# Mutating a minibinder against a bacterial ABM domain-containing protein

The target was an ABM domain-containing protein from bacteria.

Target sequence: MIQISGTIKLGRTIDAATRKAIVEMVRASRAEDGCLDYTFASDIADPDTLILFERWRDRAALDAHGQSEHMAEFQKVMAANPPQSRDLRIYETDDGQPLG

Starting binder sequence: HHHHFEGLSEEELEELYNYAYNALYYLYNYYYAELRNTERFKRRFAGMSRRELYEEIERRIERNAEEVVRESRSREELLRRAERLVEEFYR

Modelled complex:
Amino acid sequence: MIQISGTIKLGRTIDAATRKAIVEMVRASRAEDGCLDYTFASDIADPDTLILFERWRDRAALDAHGQSEHMAEFQKVMAANPPQSRDLRIYETDDGQPLG
Amino acid sequence: HHHHFEGLSEEELEELYNYAYNALYYLYNYYYAELRNTERFKRRFAGMSRRELYEEIERRIERNAEEVVRESRSREELLRRAERLVEEFYR
């Protein structure tokens, strides 16, 4: 199982085009075969920081995600409105165990 | 390095570099996705494995980010220069 998680600091209040692109990316990504989780969230303590959390069944599923049309559309919007910084990490791991 | 953005602290210059880096990251990936199935792209990169191409792109993102920060006077100019550099790579 592949996990990707971390933060994306926008450096400004999210605009409508970026918000729309994120919603479309999340919905399309969740529909992909091999997507276990895909979520963007706002950091409540710093709303201009986005938290990204993804889980993929295997490397092939992640590769297909990277080649998707919704990924290309997302990249186009982000290129026009680049974030201030990105701190994303990739993990090869198991499903974990319930806490408690 | 010679920079056209005057009056920036070291921290502000680092933030500008990261901005440029992220712009280039998304630009290189967008153009790759748009062009990878074209015959021109296949001929242009036929001698490189996918891993070799990714490694070359990573090196270019770093060099291009330094260049556009050095040569640009505004963020708008920076983004225009970044896109031209990416287009030239895939040409």

Every structure and outcome here was predicted by computation, and none was measured.

## Design 1: tyrosine 19 to isoleucine, tyrosine 26 to asparagine, arginine 36 to lysine

These three mutations in the binder's first helix made the modelled interaction far weaker. In the starting design, Tyr19 rested on the target's Pro82 and Arg36 on its Gln67. Tyr26 lay across the target's Gln75, Met78, Ala79, Pro83 and Arg86, hydrogen bonding to the last. The variant could not be placed reliably. Losing the broad Tyr26 contact was a plausible cause, though the three effects could not be separated.

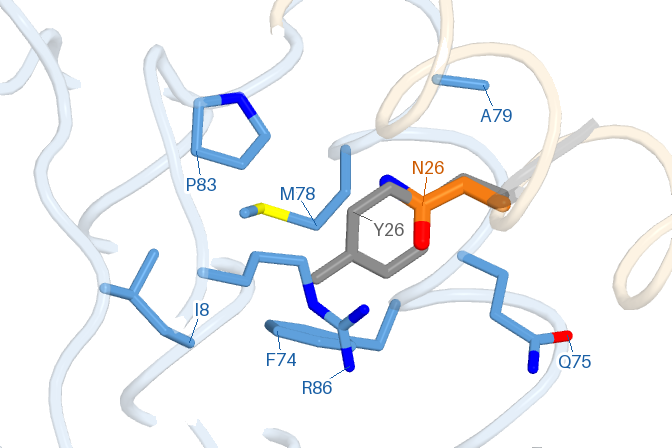
Tyrosine 26 to asparagine, overlaid on the earlier pose near target Met78, Pro83 and Arg86, with the old side chain gray, the new one orange and target residues blue. The close-ups each come from a single predicted structure, whose polar contacts are dashed; the text counts only contacts that most of the models share.

## Design 2: tyrosine 21 to tryptophan, alanine 23 to tyrosine, arginine 50 to valine

Computed binding fell far below that of the starting design. In the first helix, Ala23 had sat against target Pro82, while Tyr21 had no consistent partner. Arg50, in the third helix, had only grazed target Gln67. No dependable pose emerged, perhaps because a tyrosine ring could not fit where alanine's methyl group had been.

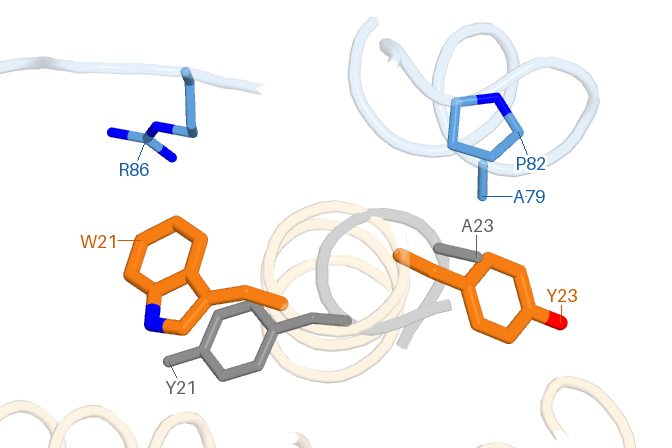
Alanine 23 to tyrosine and tyrosine 21 to tryptophan, with target Ala79, Pro82 and Arg86.

## Design 3: tyrosine 30 to arginine, glutamate 34 to arginine, leucine 79 to tyrosine

This design was predicted to bind much worse than the start. The first helix had met the target's Ala72 and Lys76 through Tyr30, with Glu34 skimming Ala72. Leu79 had reached target Pro82 from the fourth helix. Added positive charge near a lysine, or crowding at the proline, might have been responsible, but the pose was too uncertain to tell.

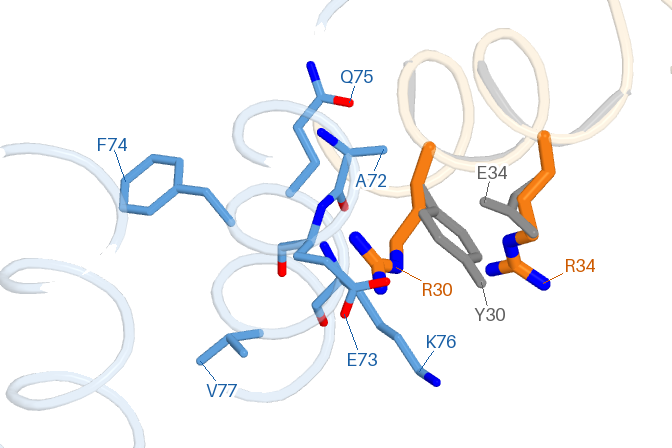
Tyrosine 30 to arginine and glutamate 34 to arginine, overlaid on the earlier pose beside target Ala72 and Lys76.

## Design 4: alanine 23 to tryptophan

Changing only alanine 23 to tryptophan sent computed binding sharply down. The small side chain touching target Pro82 became the largest available, and the binder no longer had a well-defined placement. This suggested that the helix approached the target too closely here to admit a bulky ring.

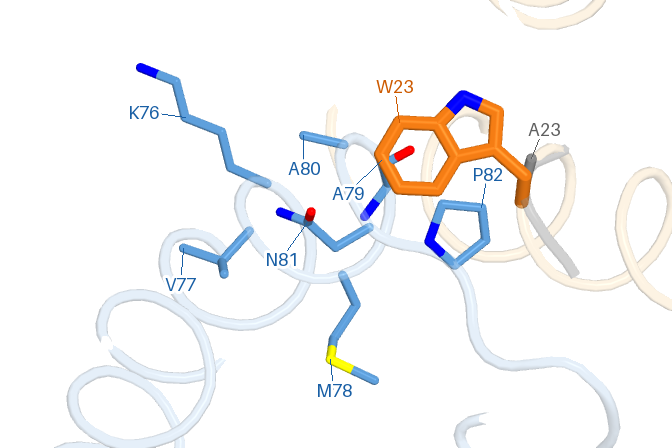
Alanine 23 to tryptophan, overlaid on the earlier pose near target Ala79 and Pro82.

## Design 5: tyrosine 19 to tryptophan

With tyrosine 19 changed to tryptophan, the modelled interaction got stronger. Trp19 kept the contact with target Pro82 and added a hydrogen bond to that residue's backbone. Tryptophan probably suited the site because it offers both a broad face for the proline ring and an NH for a backbone carbonyl. This design became the current lead.

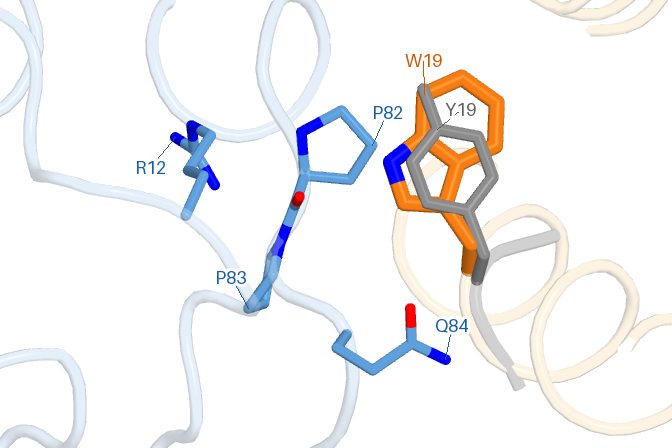
Tyrosine 19 to tryptophan, with target Pro82, Pro83 and Gln84.

## Design 6: tyrosine 26 to alanine

Cutting tyrosine 26 to alanine left the binder predicted to bind far worse than the current lead. A methyl group could hardly span the target surface from Gln75 to Arg86, and it could not replace the hydrogen bond. No trustworthy pose remained.

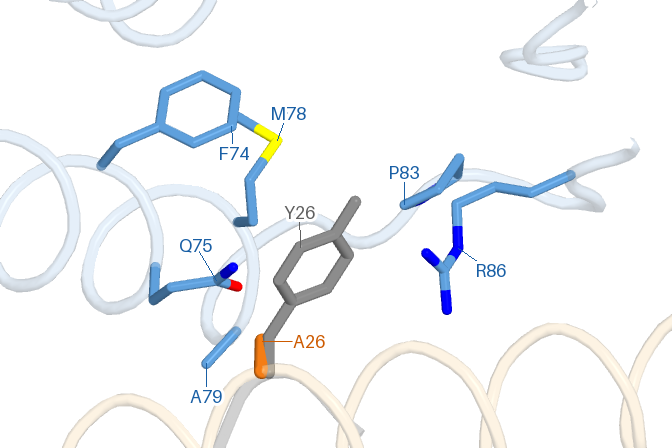
Tyrosine 26 to alanine, with target Gln75, Met78, Ala79, Pro83 and Arg86.

## Design 7: glutamate 15 to phenylalanine, asparagine 22 to alanine, glutamate 34 to serine

A large drop in computed binding followed these first-helix mutations. Asn22 had hydrogen bonded to the backbone of target Pro83 and Gln84; Ala22 still touched Pro83 and Arg86 but made neither bond. Phe15 leaned on target Gln84 without Glu15's backbone hydrogen bond. Ser34 lost a faint contact with target Ala72, which the binder's Ala33 now met. The missing hydrogen bonds seemed the likeliest cost, although no mutation was tested alone.

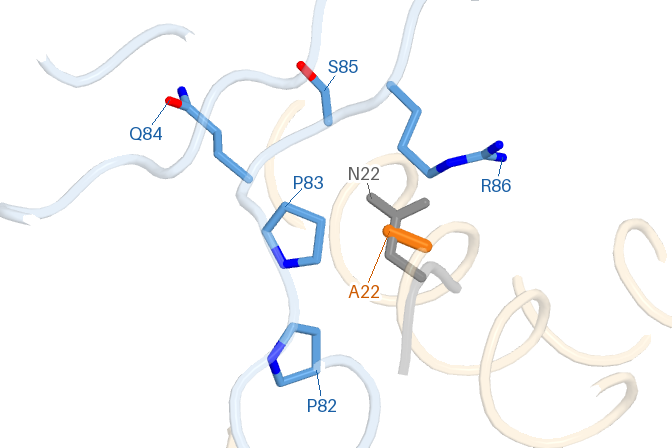
Asparagine 22 to alanine, with target Pro83, Gln84 and Arg86.

## Design 8: tyrosine 26 to methionine

The modelled interaction became much weaker on changing tyrosine 26 to methionine, and the binder's position was uncertain. Methionine is sizeable and hydrophobic, but has neither a flat ring nor a hydroxyl for target Arg86. Greasy bulk alone was apparently insufficient.

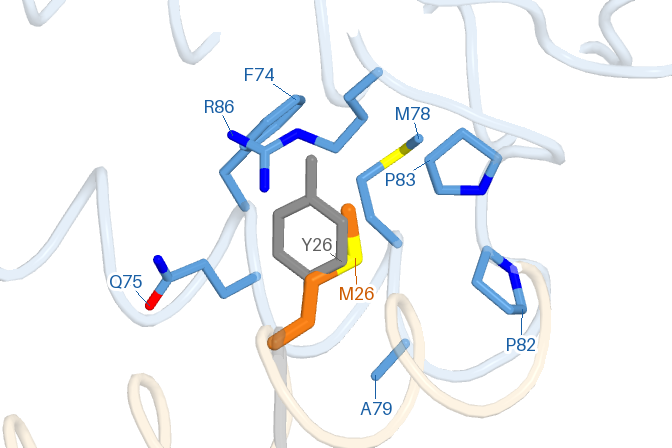
Tyrosine 26 to methionine, with target Met78, Pro83 and Arg86.

## Design 9: tyrosine 26 to glycine

Mutating tyrosine 26 to glycine lowered computed binding steeply. No side chain was left to cover the target's Met78, Ala79 and Pro83, and no convincing complex formed. Glycine's flexibility may also have loosened the helix.

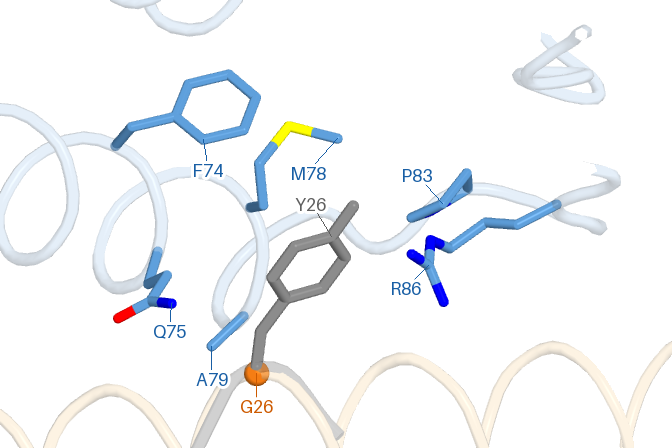
Tyrosine 26 to glycine, overlaid on the earlier pose near target Met78, Ala79 and Pro83.

## Design 10: alanine 23 to leucine

After alanine 23 was changed to leucine, the design was predicted to bind worse. Leu23 still touched target Pro82, and Ala33 gained a contact with target Ala72, but Trp19 lost its hydrogen bond to the proline's backbone. The extra bulk probably nudged the helix, a milder form of the crowding inferred for tryptophan.

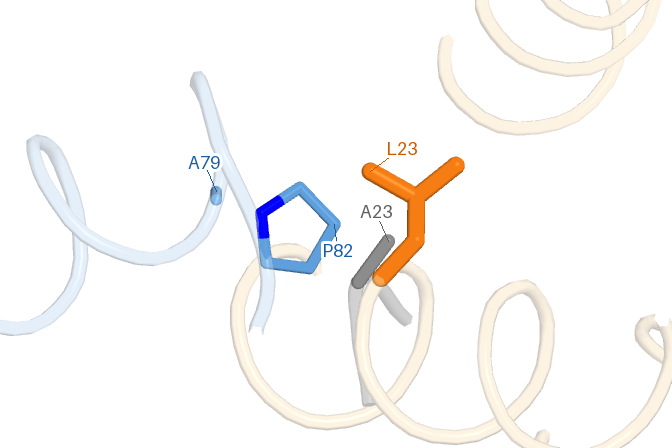
Alanine 23 to leucine, with target Ala79 and Pro82.

## Design 11: asparagine 22 to serine, tyrosine 25 to glutamate, arginine 50 to histidine

Together, these mutations weakened the modelled interaction. Ser22 kept only the contact with target Pro83, giving up asparagine's hydrogen bonds. One turn along, Tyr25 had lain against target Arg86 and hydrogen bonded to it, whereas Glu25 formed a salt bridge. His50 lost marginal contacts with target Asp63 and Gln67, while Trp19 gained a backbone-to-backbone hydrogen bond with target Gln84. The new polar links evidently did not repay the losses.

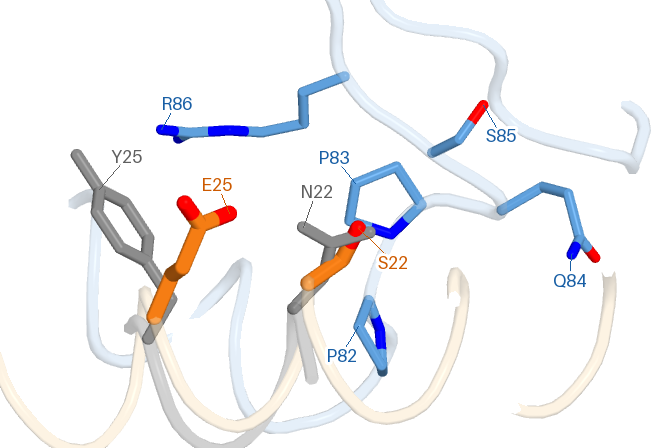
Asparagine 22 to serine and tyrosine 25 to glutamate, with target Pro83, Gln84 and Arg86.

## Design 12: glutamate 15 to arginine, leucine 27 to phenylalanine, glutamate 34 to lysine

Computed binding went up, and all three first-helix mutations joined Trp19 in the current lead. Arg15 retained the backbone hydrogen bond to target Gln84 and also settled against that residue. Phe27 touched target Ala79 as leucine had, and Lys34 lost glutamate's glancing contact with target Ala72. The added packing or the more positive charge might have helped, but neither was isolated.

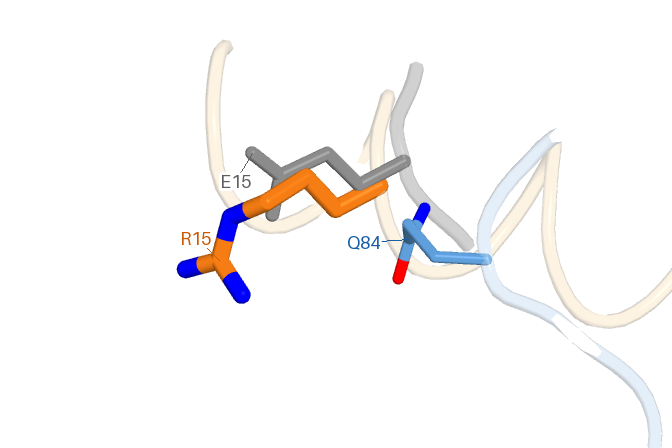
Glutamate 15 to arginine, with target Gln84.

## Design 13: histidine 4 to arginine

Swapping histidine 4 to arginine left computed binding essentially unchanged. Neither side chain at this loop position engaged the target consistently, and the mutation was not kept.

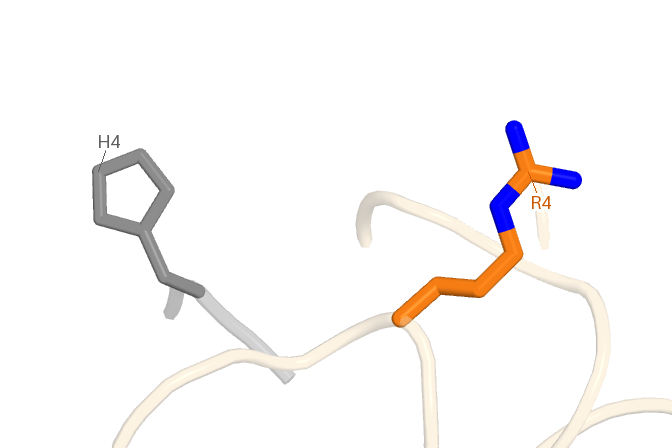
Histidine 4 to arginine, with the old binder overlaid on the new pose and no target residue near enough to draw.

## Design 14: phenylalanine 27 to alanine

Trimming phenylalanine 27 to alanine strengthened the modelled interaction. The ring had rested on target Ala79, which Ala27 scarcely reached, so the contacts did not explain the gain. Possibly a smaller side chain let its neighbours seat more comfortably. Ala27 was carried into the current lead.

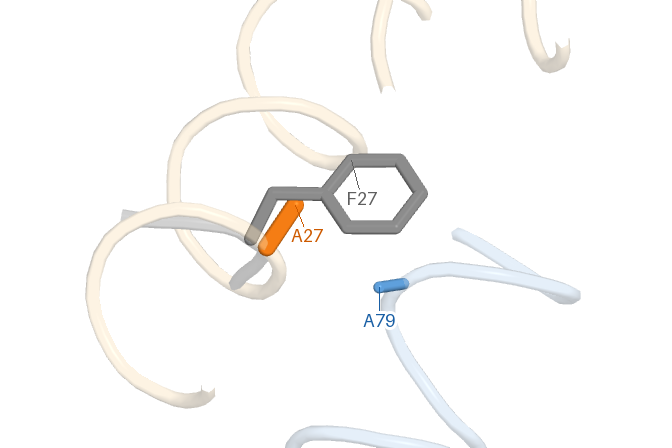
Phenylalanine 27 to alanine, with target Ala79.

## Design 15: tryptophan 19 to tyrosine, alanine 23 to glycine, alanine 27 to leucine

This combination was predicted to bind worse. Tyr19 stayed on target Pro82 without tryptophan's hydrogen bond, and Gly23 only brushed target Ala79 and Pro82. Leu27 restored fuller contact with that alanine, while Tyr30 lost touch with target Gln75. Undoing the mutation from design 5 probably contributed, though the other two may also have mattered.

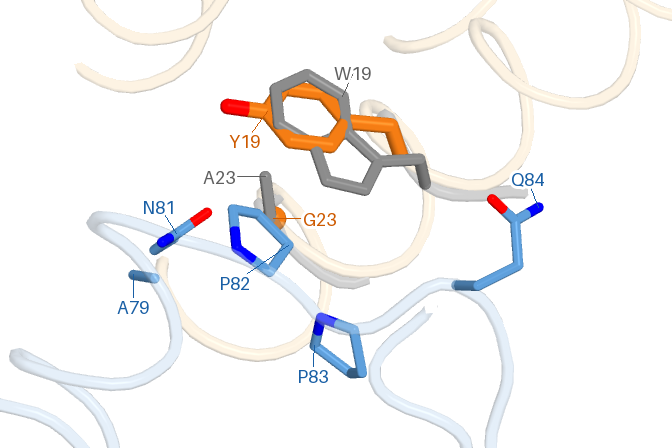
Tryptophan 19 to tyrosine and alanine 23 to glycine, with target Ala79 and Pro82.

## Design 16: tyrosine 25 to phenylalanine, tyrosine 30 to phenylalanine, leucine 79 to proline

Here the modelled interaction got far weaker. Phe25 remained against target Arg86 but lacked the hydroxyl to bond with it. Phe30 preserved contacts with target Ala72, Gln75 and Lys76, adding a backbone hydrogen bond to Gln75. Target Pro82 lost both its contact with binder residue 79 and its hydrogen bond from Trp19. Proline may have distorted the fourth helix, but its share of the damage was unknown.

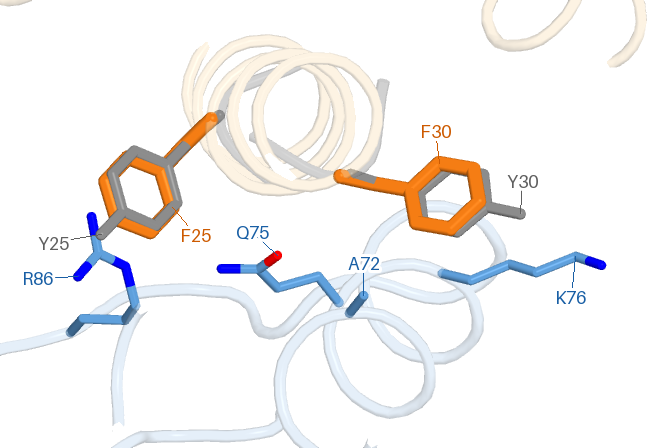
Tyrosine 30 to phenylalanine and tyrosine 25 to phenylalanine, with target Ala72, Gln75, Lys76 and Arg86.

## Design 17: arginine 15 to glutamate, alanine 23 to glycine, asparagine 64 to glutamine

Relative to the current lead, computed binding went down. Glu15 kept the same kinds of contact with target Gln84 as arginine, and position 64, in the third helix, had no stable partner before or after. Gly23 again reduced a firm contact with target Pro82 to a faint one. That made glycine a reasonable suspect, without excluding the charge reversal at position 15.

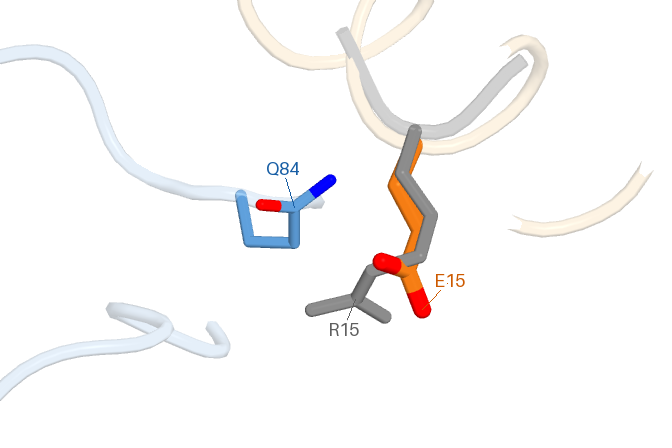
Arginine 15 to glutamate, with target Gln84.

## Design 18: tyrosine 26 to valine

Changing tyrosine 26 to valine gave a design predicted to bind much worse. The binder adopted a different pose, with Val26 against the target's Leu62 and Asp63. A short, branched side chain apparently could not hold the site that tyrosine had occupied.

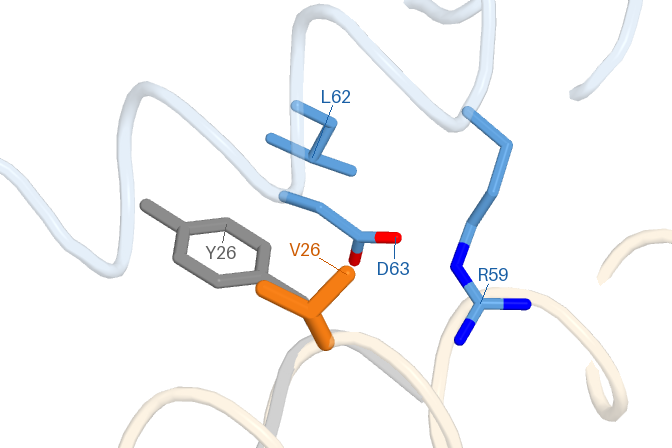
Tyrosine 26 to valine, with the old binder overlaid on the new pose near target Arg59, Leu62 and Asp63.

## Design 19: alanine 33 to isoleucine

Computed binding held about level when alanine 33 was changed to isoleucine. This first-helix position went from skimming target Ala72 and Gln75 to resting on Met71 and Ala72. The fuller contact brought no clear benefit, and the mutation was dropped.

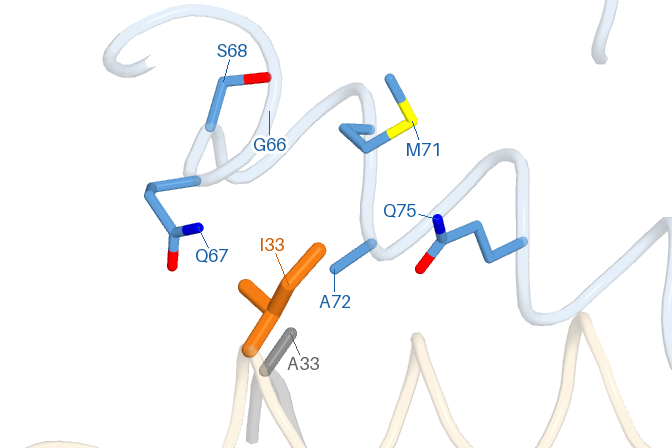
Alanine 33 to isoleucine, with target Met71, Ala72 and Gln75.

## The best design and what the predictions favored

Design 14 was the best overall, with a confidently modelled interface, and was predicted to bind far better than the start. It carried glutamate 15 to arginine, tyrosine 19 to tryptophan, leucine 27 to alanine (by way of phenylalanine) and glutamate 34 to lysine.

Final binder sequence: HHHHFEGLSEEELERLYNWAYNALYYAYNYYYAKLRNTERFKRRFAGMSRRELYEEIERRIERNAEEVVRESRSREELLRRAERLVEEFYR

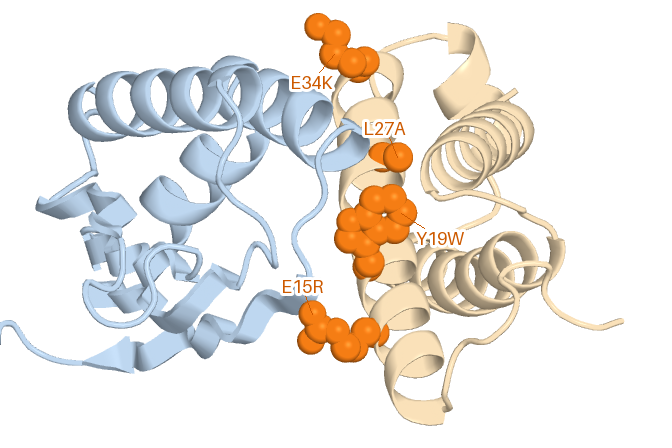
The final complex, with the target pale blue, the binder pale orange and side chains that differ from the start as orange spheres.

The predictions favored a binder whose first helix carried most of the interface through aromatic side chains and hydrogen bonds. Tyrosine at 26 was the clearest requirement, bridging the target's helix, Pro83 and Arg86; every replacement tried greatly lowered computed binding. At 19, tryptophan was preferred to tyrosine, covering target Pro82 while bonding to its backbone.

Beside these rings, small side chains were favored. Alanine at 23 outperformed leucine and tryptophan, and glycine there appeared only in combinations predicted to bind worse. At 27, alanine outperformed phenylalanine.

Other preferences rested on grouped mutations and were less certain: asparagine at 22 for the target backbone at Pro83 and Gln84, tyrosine at 25 for its Arg86, arginine at 15 beside its Gln84, an aromatic ring at 30 along its helix, and leucine at 79 against its Pro82. Overall, the predictions argued against replacing the binder's Tyr26, crowding positions 23 and 27, or giving up hydrogen bonds to the target's backbone from Pro82 to Gln84.